# Shaping a minibinder for a horseshoe crab Simiate-like protein

Our target was protein Simiate-like isoform X1, from Limulus polyphemus.

Target sequence: MDKMRIVDFFPCVWERYYTPYFVVDQSISGDQCILFHSNGICVTTIAPSHPLFTKEKEIDSVDFQSRLNNQVSGRWKKGGQVMKPESPLCVIKCKDGTGFTIYSRVHGTLIEINKSLMDNPSLLVKKPWSDGYIAVILPPLHKSENQKKNLLSLESYQKLERVKRSSTT

Starting minibinder: MKDYKEKKKKETKKGILIYTLGYIDGRFFVLIHLNGELHPYLDFPSKKDQYKTVKEIIKLLNQ

Backbone model:
Amino acid sequence: MDKMRIVDFFPCVWERYYTPYFVVDQSISGDQCILFHSNGICVTTIAPSHPLFTKEKEIDSVDFQSRLNNQVSGRWKKGGQVMKPESPLCVIKCKDGTGFTIYSRVHGTLIEINKSLMDNPSLLVKKPWSDGYIAVILPPLHKSENQKKNLLSLESYQKLERVKRSSTT
Amino acid sequence: MKDYKEKKKKETKKGILIYTLGYIDGRFFVLIHLNGELHPYLDFPSKKDQYKTVKEIIKLLNQ
């Protein structure tokens, strides 16, 4: 499939429990989607308008760099990292030399990175809002609902010219 | 209380369960990965309740 639609991103089960919010970013990072679980947990993903889809880039690797070393205590040696919206999570490295830096886009504590992307980076484009998620972030209670105000709803995102252009009906 | 996160894998009659128990930012949580689904649970009242819930989930998956 050469063109990705919103309906192609969600498996049915994830759609039931998660609501997508969007960040538009014309820089080298590209557009992102943040999936909000009904309990407030955030899952960081990429948006259908991301250059990985619109320019059909071939992924070489996903590099989590310092996020691999910042683990909570216990079986993971350190407490969870505090994320700001501008905190980098990983670099998606493409075979043509292009790199896309993916950011948290929300305040919270990083509680999981999807290490499966290191072994199977194609999950990012095959199952972007399910098995191909990037990270799980626990927002602070006082910021959970307020953070949505700084993000685009699905309705607002779909009205953007670059997203609206891909819609046929 | 000190923050923690433990990730474990368990074969069950309903599939391979991968689960994470954690305490971060004053909140107890569990992440359940089963059959391609991610189910987060938050705000257990105690570590005991968190572990008890995971034990019950595993028990149900093995029935």

Every structure and effect here came from computational prediction, and none was measured.

## The binder's third and fourth strands

We began with L31W+G36H, and once the pair was introduced, the design became a far weaker predicted binder. The binder's Leu31 had rested against target Ile111 and Glu112, while its Gly36, in a loop, made a backbone hydrogen bond to target Trp14. The variant could not be placed reliably. Tryptophan may have crowded the interface, or histidine may have strained a loop that needed glycine's flexibility.

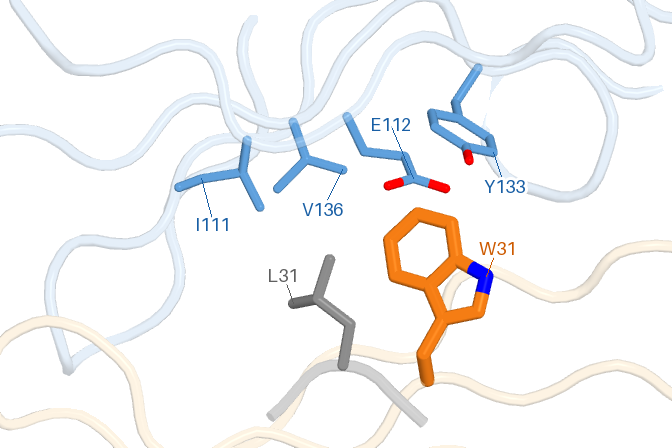
L31W near target Ile111 and Glu112, with the old side chain gray, the new one orange and target residues blue. Only one of the repeated predictions is pictured each time, with dashes for its possible hydrogen bonds; only those that persist from model to model count as bonds in the text.

In round two, under E6A+R27I, modelled binding was severely impaired. The binder's Glu6 had no consistent partner, but its Arg27, on the third strand, had lain along target Leu138 and Leu141 and hydrogen-bonded to the backbone of Pro139. An isoleucine side chain cannot make that bond, which made R27I the likelier culprit, although no dependable complex emerged to confirm it.

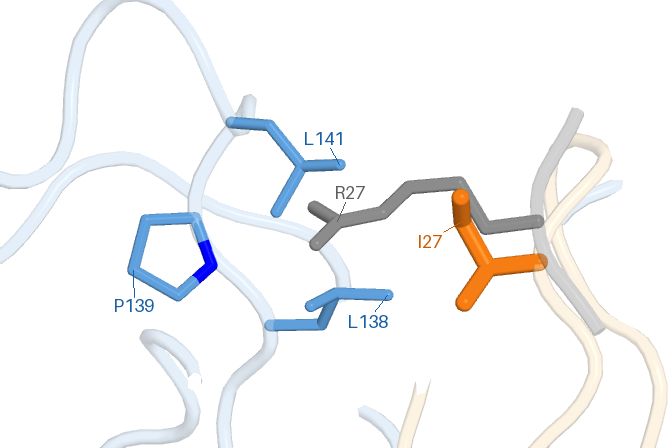
R27I beside target Leu138, Pro139 and Leu141.

Round three tried R27K+P40M, and predicted affinity fell sharply, leaving the binding geometry uncertain. On the binder's fourth strand, Pro40 had nestled against target His37 and Ile41, with a backbone hydrogen bond to Asn39. Flexible methionine may have been a poor stand-in for that compact ring. Lysine kept the charge at binder position 27, but gave up arginine's broad hydrogen-bonding tip.

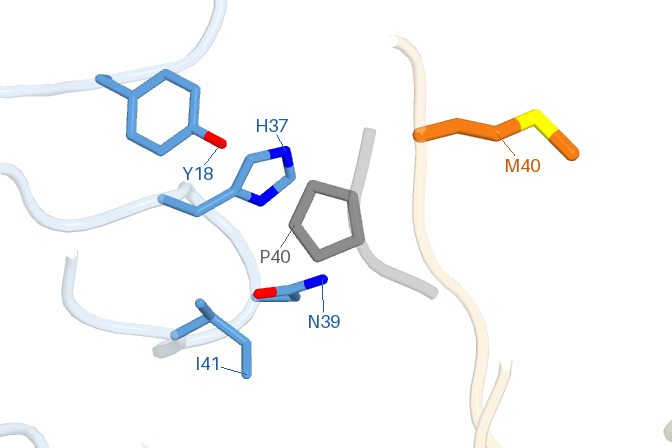
P40M laid onto the earlier pose, near target His37, Asn39 and Ile41.

With D25V+L38Y in round four, we had a much weaker binder by prediction. The binder's Asp25 had only grazed target Thr109, whereas its Leu38 had leaned on target Trp14 and made a backbone hydrogen bond to Tyr18. Tyrosine was perhaps too bulky there, though we had no trustworthy structure in which to check.

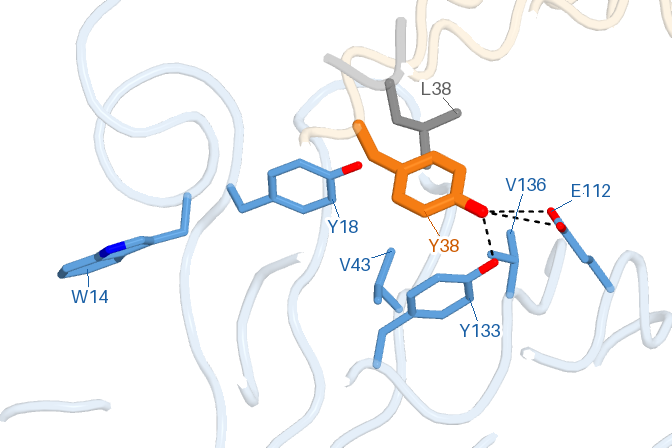
L38Y among target Trp14, Tyr18, Val43 and Tyr133.

Computed binding under R27F+L31R, round five, was badly impaired, and no clear arrangement emerged. Here two binder positions traded chemical character. Phenylalanine removed the polar tip of Arg27, near target Pro139, while arginine brought a charge to where Leu31 had covered target Ile111. The acidic target Glu112 next door was apparently not enough to compensate.

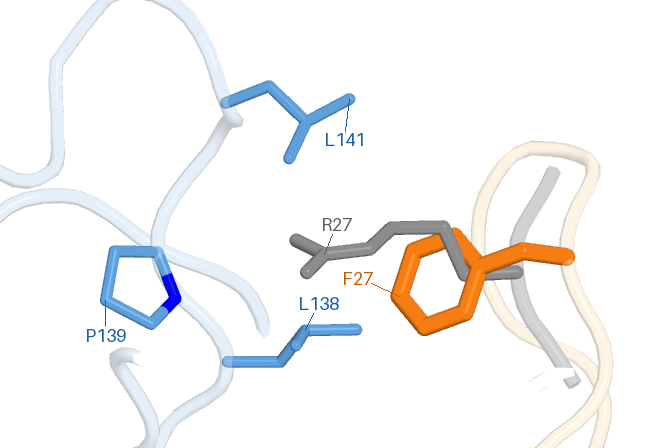
R27F laid onto the earlier pose, beside target Leu138, Pro139 and Leu141.

For L38Q+L42R in round six, predicted affinity dropped steeply. The binder's Leu38 had contacted target Trp14, and its Leu42 had sat against target Asn39, Ile41 and Leu138. The variant's position was unresolved, but putting two polar side chains on this largely greasy surface plausibly sacrificed hydrophobic burial.

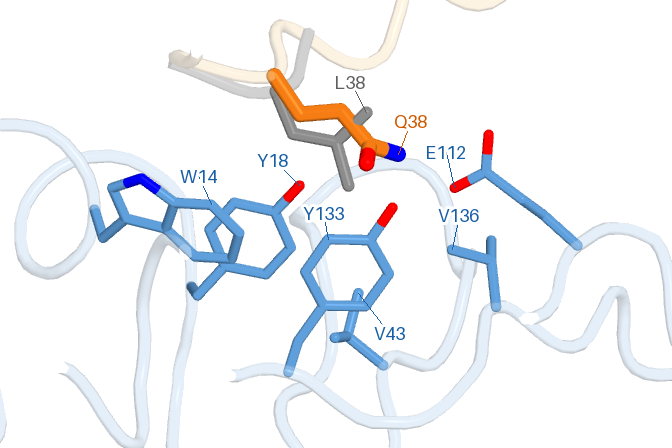
L38Q laid onto the earlier pose, among target Trp14, Tyr18, Val43 and Val136.

Once round seven introduced E6Q+P40D, the design was expected to bind far more weakly, and it found no convincing fit. Binder position 6 had little contact to lose. The more likely problem was aspartate in place of the binder's Pro40, since a charge is costly to bury against a residue like target Ile41.

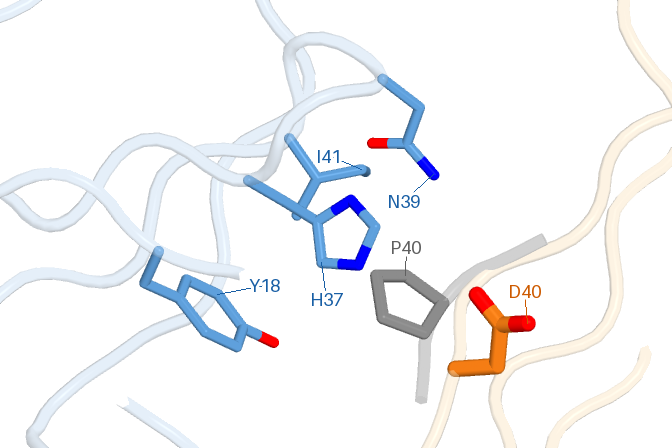
P40D laid onto the earlier pose, near target His37, Asn39 and Ile41.

Round eight combined H33R+H39L+L42I, and predicted binding was impaired. The binder's His33 had hydrogen-bonded to target Glu112 and rested on Tyr133; arginine kept only the latter contact. Binder Leu39 reached target Phe9 and Val13, where histidine had merely brushed Tyr17, but binder Ile42 retained just a glancing touch on target Asn39. The whole binder shifted, parting its Leu31 from target Glu112 and its Leu38 from target Trp14. Those losses seemingly outweighed the gains, and the starting design remained the running best.

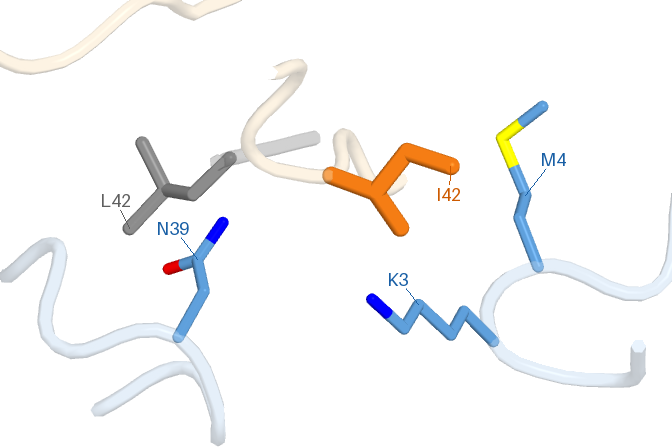
L42I near target Lys3, Met4 and Asn39, with the old binder laid onto the new pose.

## The amino-terminal loop and the strands around the target's tryptophans

Round nine brought K5W+E37Y, and predicted affinity went up. The binder's Lys5 had touched target Val72; tryptophan instead lay against target Gln71, Trp76 and Glu112, keeping the hydrogen bond to the backbone of Ile111. At binder position 37, glutamate had contacted target Val13, while tyrosine met Pro11, Trp14 and Ser130. The binder's Ile24 also gained target Trp76, and its Leu38 gained target Val136. Each new ring had found a target tryptophan, probably burying more surface, though we could not divide the credit. Both substitutions entered the running best.

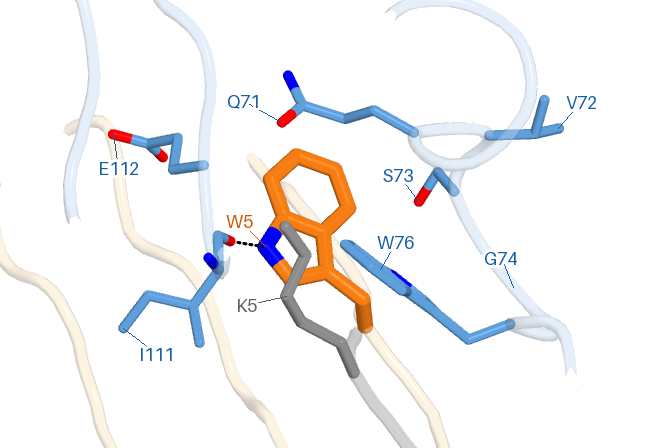
K5W beside target Gln71, Val72, Trp76, Ile111 and Glu112.

With W5I+R27N+F29I in round ten, the design became a far weaker predicted binder, with no reliable placement. The binder lost the Trp5 ring from target Trp76, the long Arg27 from target Leu138 and Leu141, and the Phe29 ring from target Ile111. All three replacements were smaller and may have fallen short of those partners.

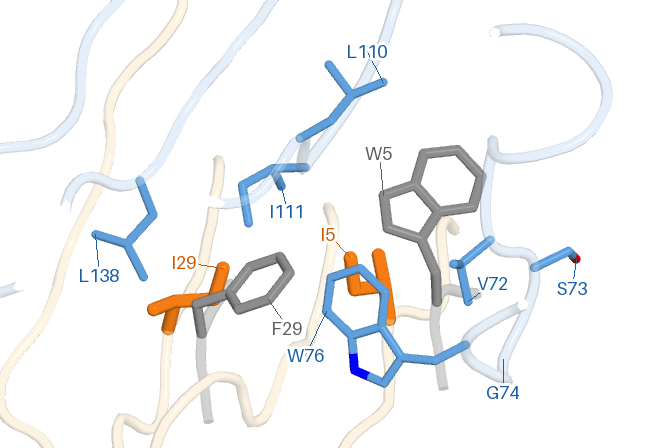
W5I and F29I near target Trp76, Ile111 and Leu138.

Under E6I+R27I+H33F, round eleven, modelled binding was greatly impaired and the complex was poorly defined. The binder's Glu6 had only skimmed target Gly74, so suspicion fell on the other substitutions. Isoleucine again displaced the binder's Arg27, and phenylalanine, though aromatic like its His33, could not offer a hydrogen bond to target Glu112.

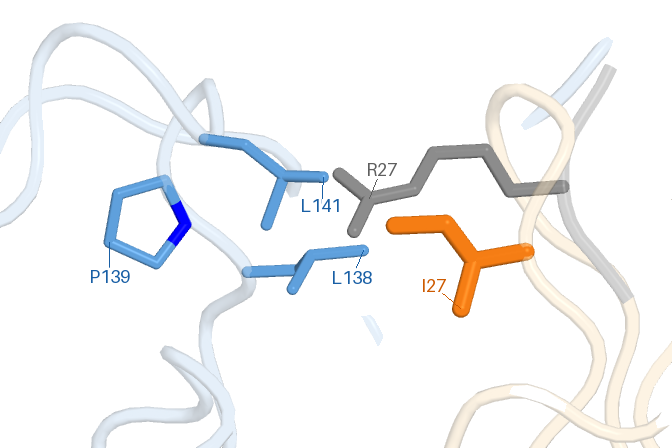
R27I with target Leu138, Pro139 and Leu141.

Predicted affinity for L38F+P40S, in round twelve, plunged. The binder's Leu38 had been resting on target Val136, and its Pro40 on target His37 and Ile41. Lacking a credible new structure, we could only infer that phenylalanine was too large for the first site, or serine too small and polar for the second.

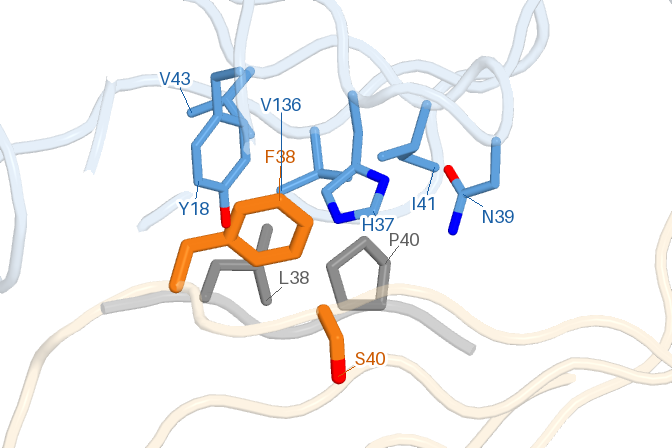
L38F and P40S among target Tyr18, His37, Ile41 and Val136.

Once I24A+R27K+Y37E went in for round thirteen's alternative, the order matters, so we take E6Q+R27L+F29G first: in round thirteen it gave a much weaker computed binder with no settled orientation. Leucine might have suited target Leu138 and Leu141, but lacked the reach and polar end of the binder's Arg27. Glycine at binder position 29 removed the ring covering target Ile111 and may also have loosened the strand.

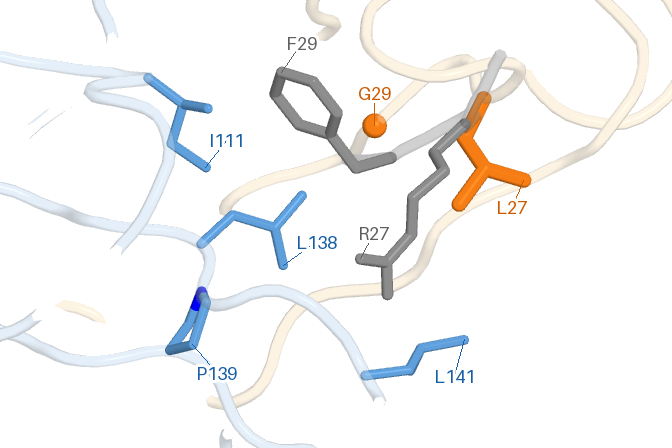
R27L and F29G laid onto the earlier pose, near target Ile111, Leu138 and Leu141.

In round fourteen, predicted binding under I24A+R27K+Y37E was heavily impaired, and the new contacts could not be trusted. Alanine trimmed the binder side chain that had met target Trp76, and glutamate removed the ring that had met target Trp14. With the binder's Arg27 also replaced, any of the three could have been responsible.

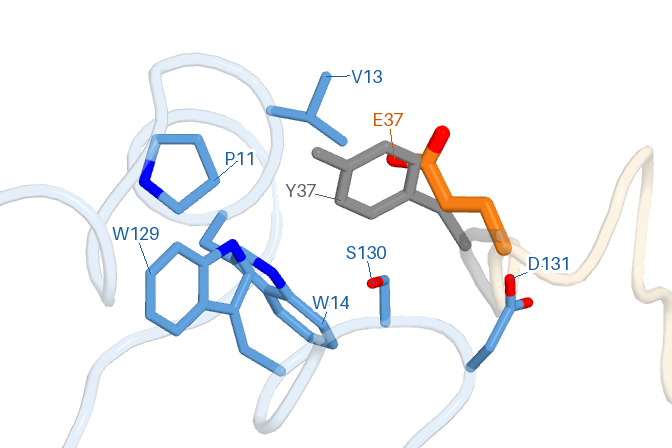
Y37E laid onto the earlier pose, near target Pro11, Trp14 and Ser130.

Round fifteen tried D3E+L38D+Y41F, and predicted affinity went far down, without a well-defined complex. Two changes were conservative: the binder's Asp3 had hydrogen-bonded to the backbone of target Gly79, and its Tyr41 had scarcely reached target Asn39. L38D looked the most damaging, since it put a charge where leucine had met the hydrophobic target Val136.

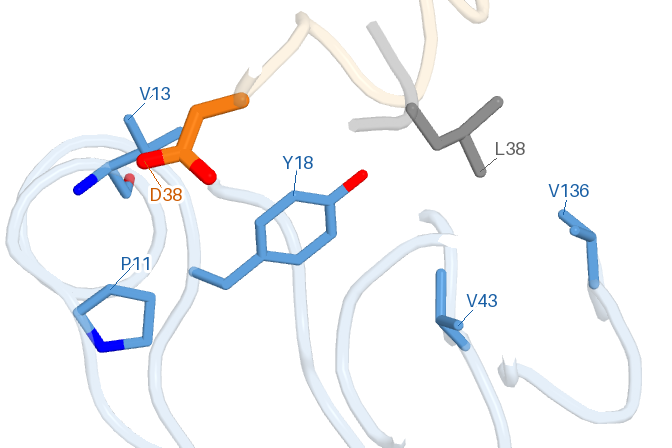
L38D laid onto the earlier pose, near target Tyr18, Val43 and Val136.

With Y4W+H33L in round sixteen, the design became a weaker predicted binder. Binder Trp4 lost tyrosine's faint contacts with target Gly74 and Trp76. Binder Leu33 lost the hydrogen bond to target Glu112 and hardly reached Tyr133. Elsewhere, the binder's Ile24 gained target Thr109 and Leu138, and its Leu31 took over target Val136 from its Leu38. However, its Trp5 lost the bond to target Ile111, and its Tyr37 left target Pro11. Extra packing apparently did not repay these losses.

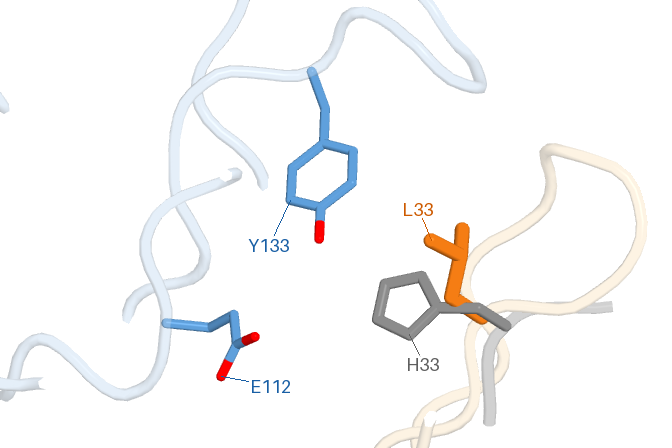
H33L beside target Glu112 and Tyr133.

## Where the binder meets the target's strands

Under D25N+L38I, round seventeen, modelled binding was improved. The binder's Asn25 formed a hydrogen bond to target Thr109, which aspartate had only brushed. Its Ile38 kept the backbone bond to target Tyr18 and settled against Val43 and Tyr133, while target Val136 passed to the binder's Leu31. Isoleucine preserved leucine's size and greasiness in a different shape, which may explain why it was accepted, although the gain could have come from either substitution. Both joined the running best.

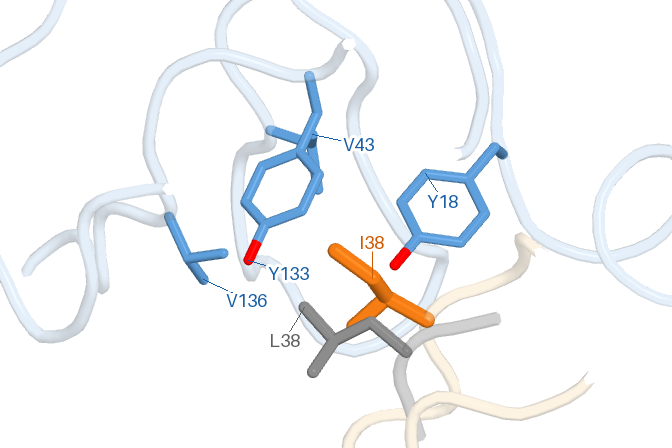
L38I among target Tyr18, Val43, Tyr133 and Val136.

For I32P+H39Y in round eighteen, predicted affinity fell a long way, and the binder could not be positioned with confidence. Its Ile32 had no lasting target contact and its His39 only grazed target Val13, so lost contacts explained little. Proline, lacking a backbone amide hydrogen, may have disrupted the third strand.

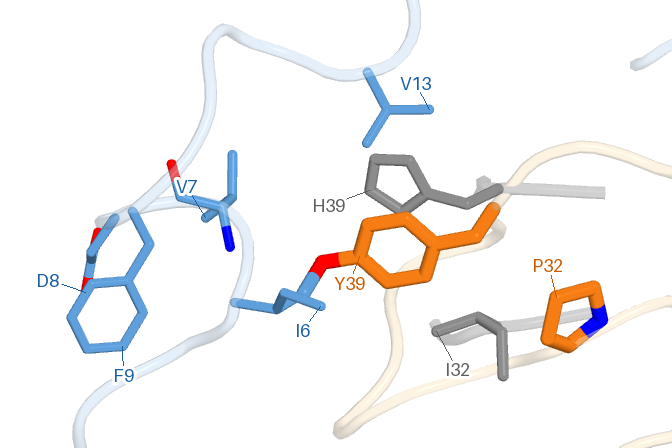
H39Y and I32P with target Ile6, Phe9 and Val13.

Once round nineteen introduced E6D+L21P+L42V, the design became a tighter predicted binder and the running best. Binder positions 6 and 21 had no regular target partner before or after. The binder's Val42 kept target Asn39 and Ile41 but gave up Leu138; its Ile24 gained target Ile111, and its Thr20 lost a hydrogen bond to target Glu112. These contacts did not readily explain the improvement.

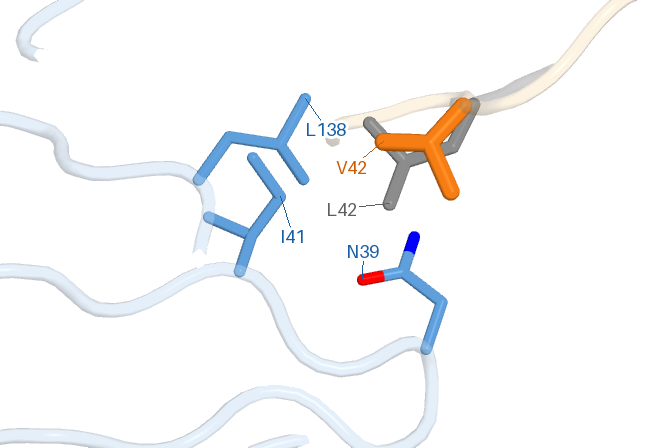
L42V beside target Asn39, Ile41 and Leu138.

## The interface as a whole

Our overall best carried K5W+E6D+L21P+D25N+E37Y+L38I+L42V. It was predicted to bind far better than the start, with a confidently modelled interface.

Final sequence: MKDYWDKKKKETKKGILIYTPGYINGRFFVLIHLNGYIHPYVDFPSKKDQYKTVKEIIKLLNQ

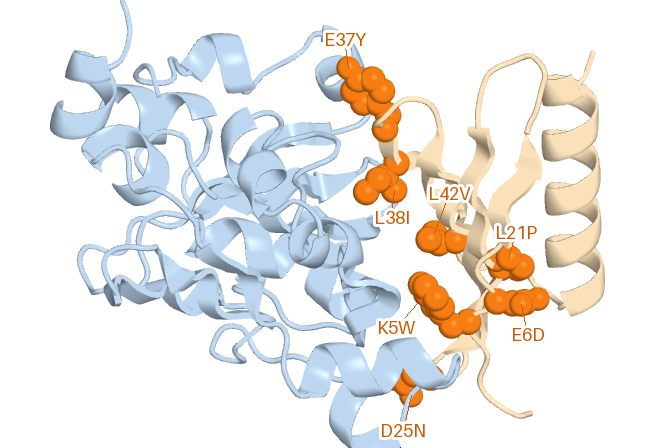
The final complex, with the target pale blue, the binder pale orange and side chains that differ from the start as orange spheres.

So what did this target want? The predictions favored aromatic rings at binder positions 5 and 37, facing target Trp76 and Trp14. They kept the binder's hydrophobic Ile24, Phe29 and Leu31 around target Ile111. Along the fourth strand they favored compact nonpolar residues: isoleucine at 38 against target Val43 and Tyr133, and proline at 40 and valine at 42 against target Ile41.

The favored polar contacts ran from binder Arg27 to the backbone of target Pro139, from binder His33 to target Glu112 and, when first introduced, from binder Asn25 to target Thr109.

Because substitutions always came in groups, the warnings were inferences. Still, the predictions disfavored every variant that replaced the binder's Arg27, Phe29, Leu31, His33 or Pro40, put an aromatic or polar side chain at 38, or placed proline at 32.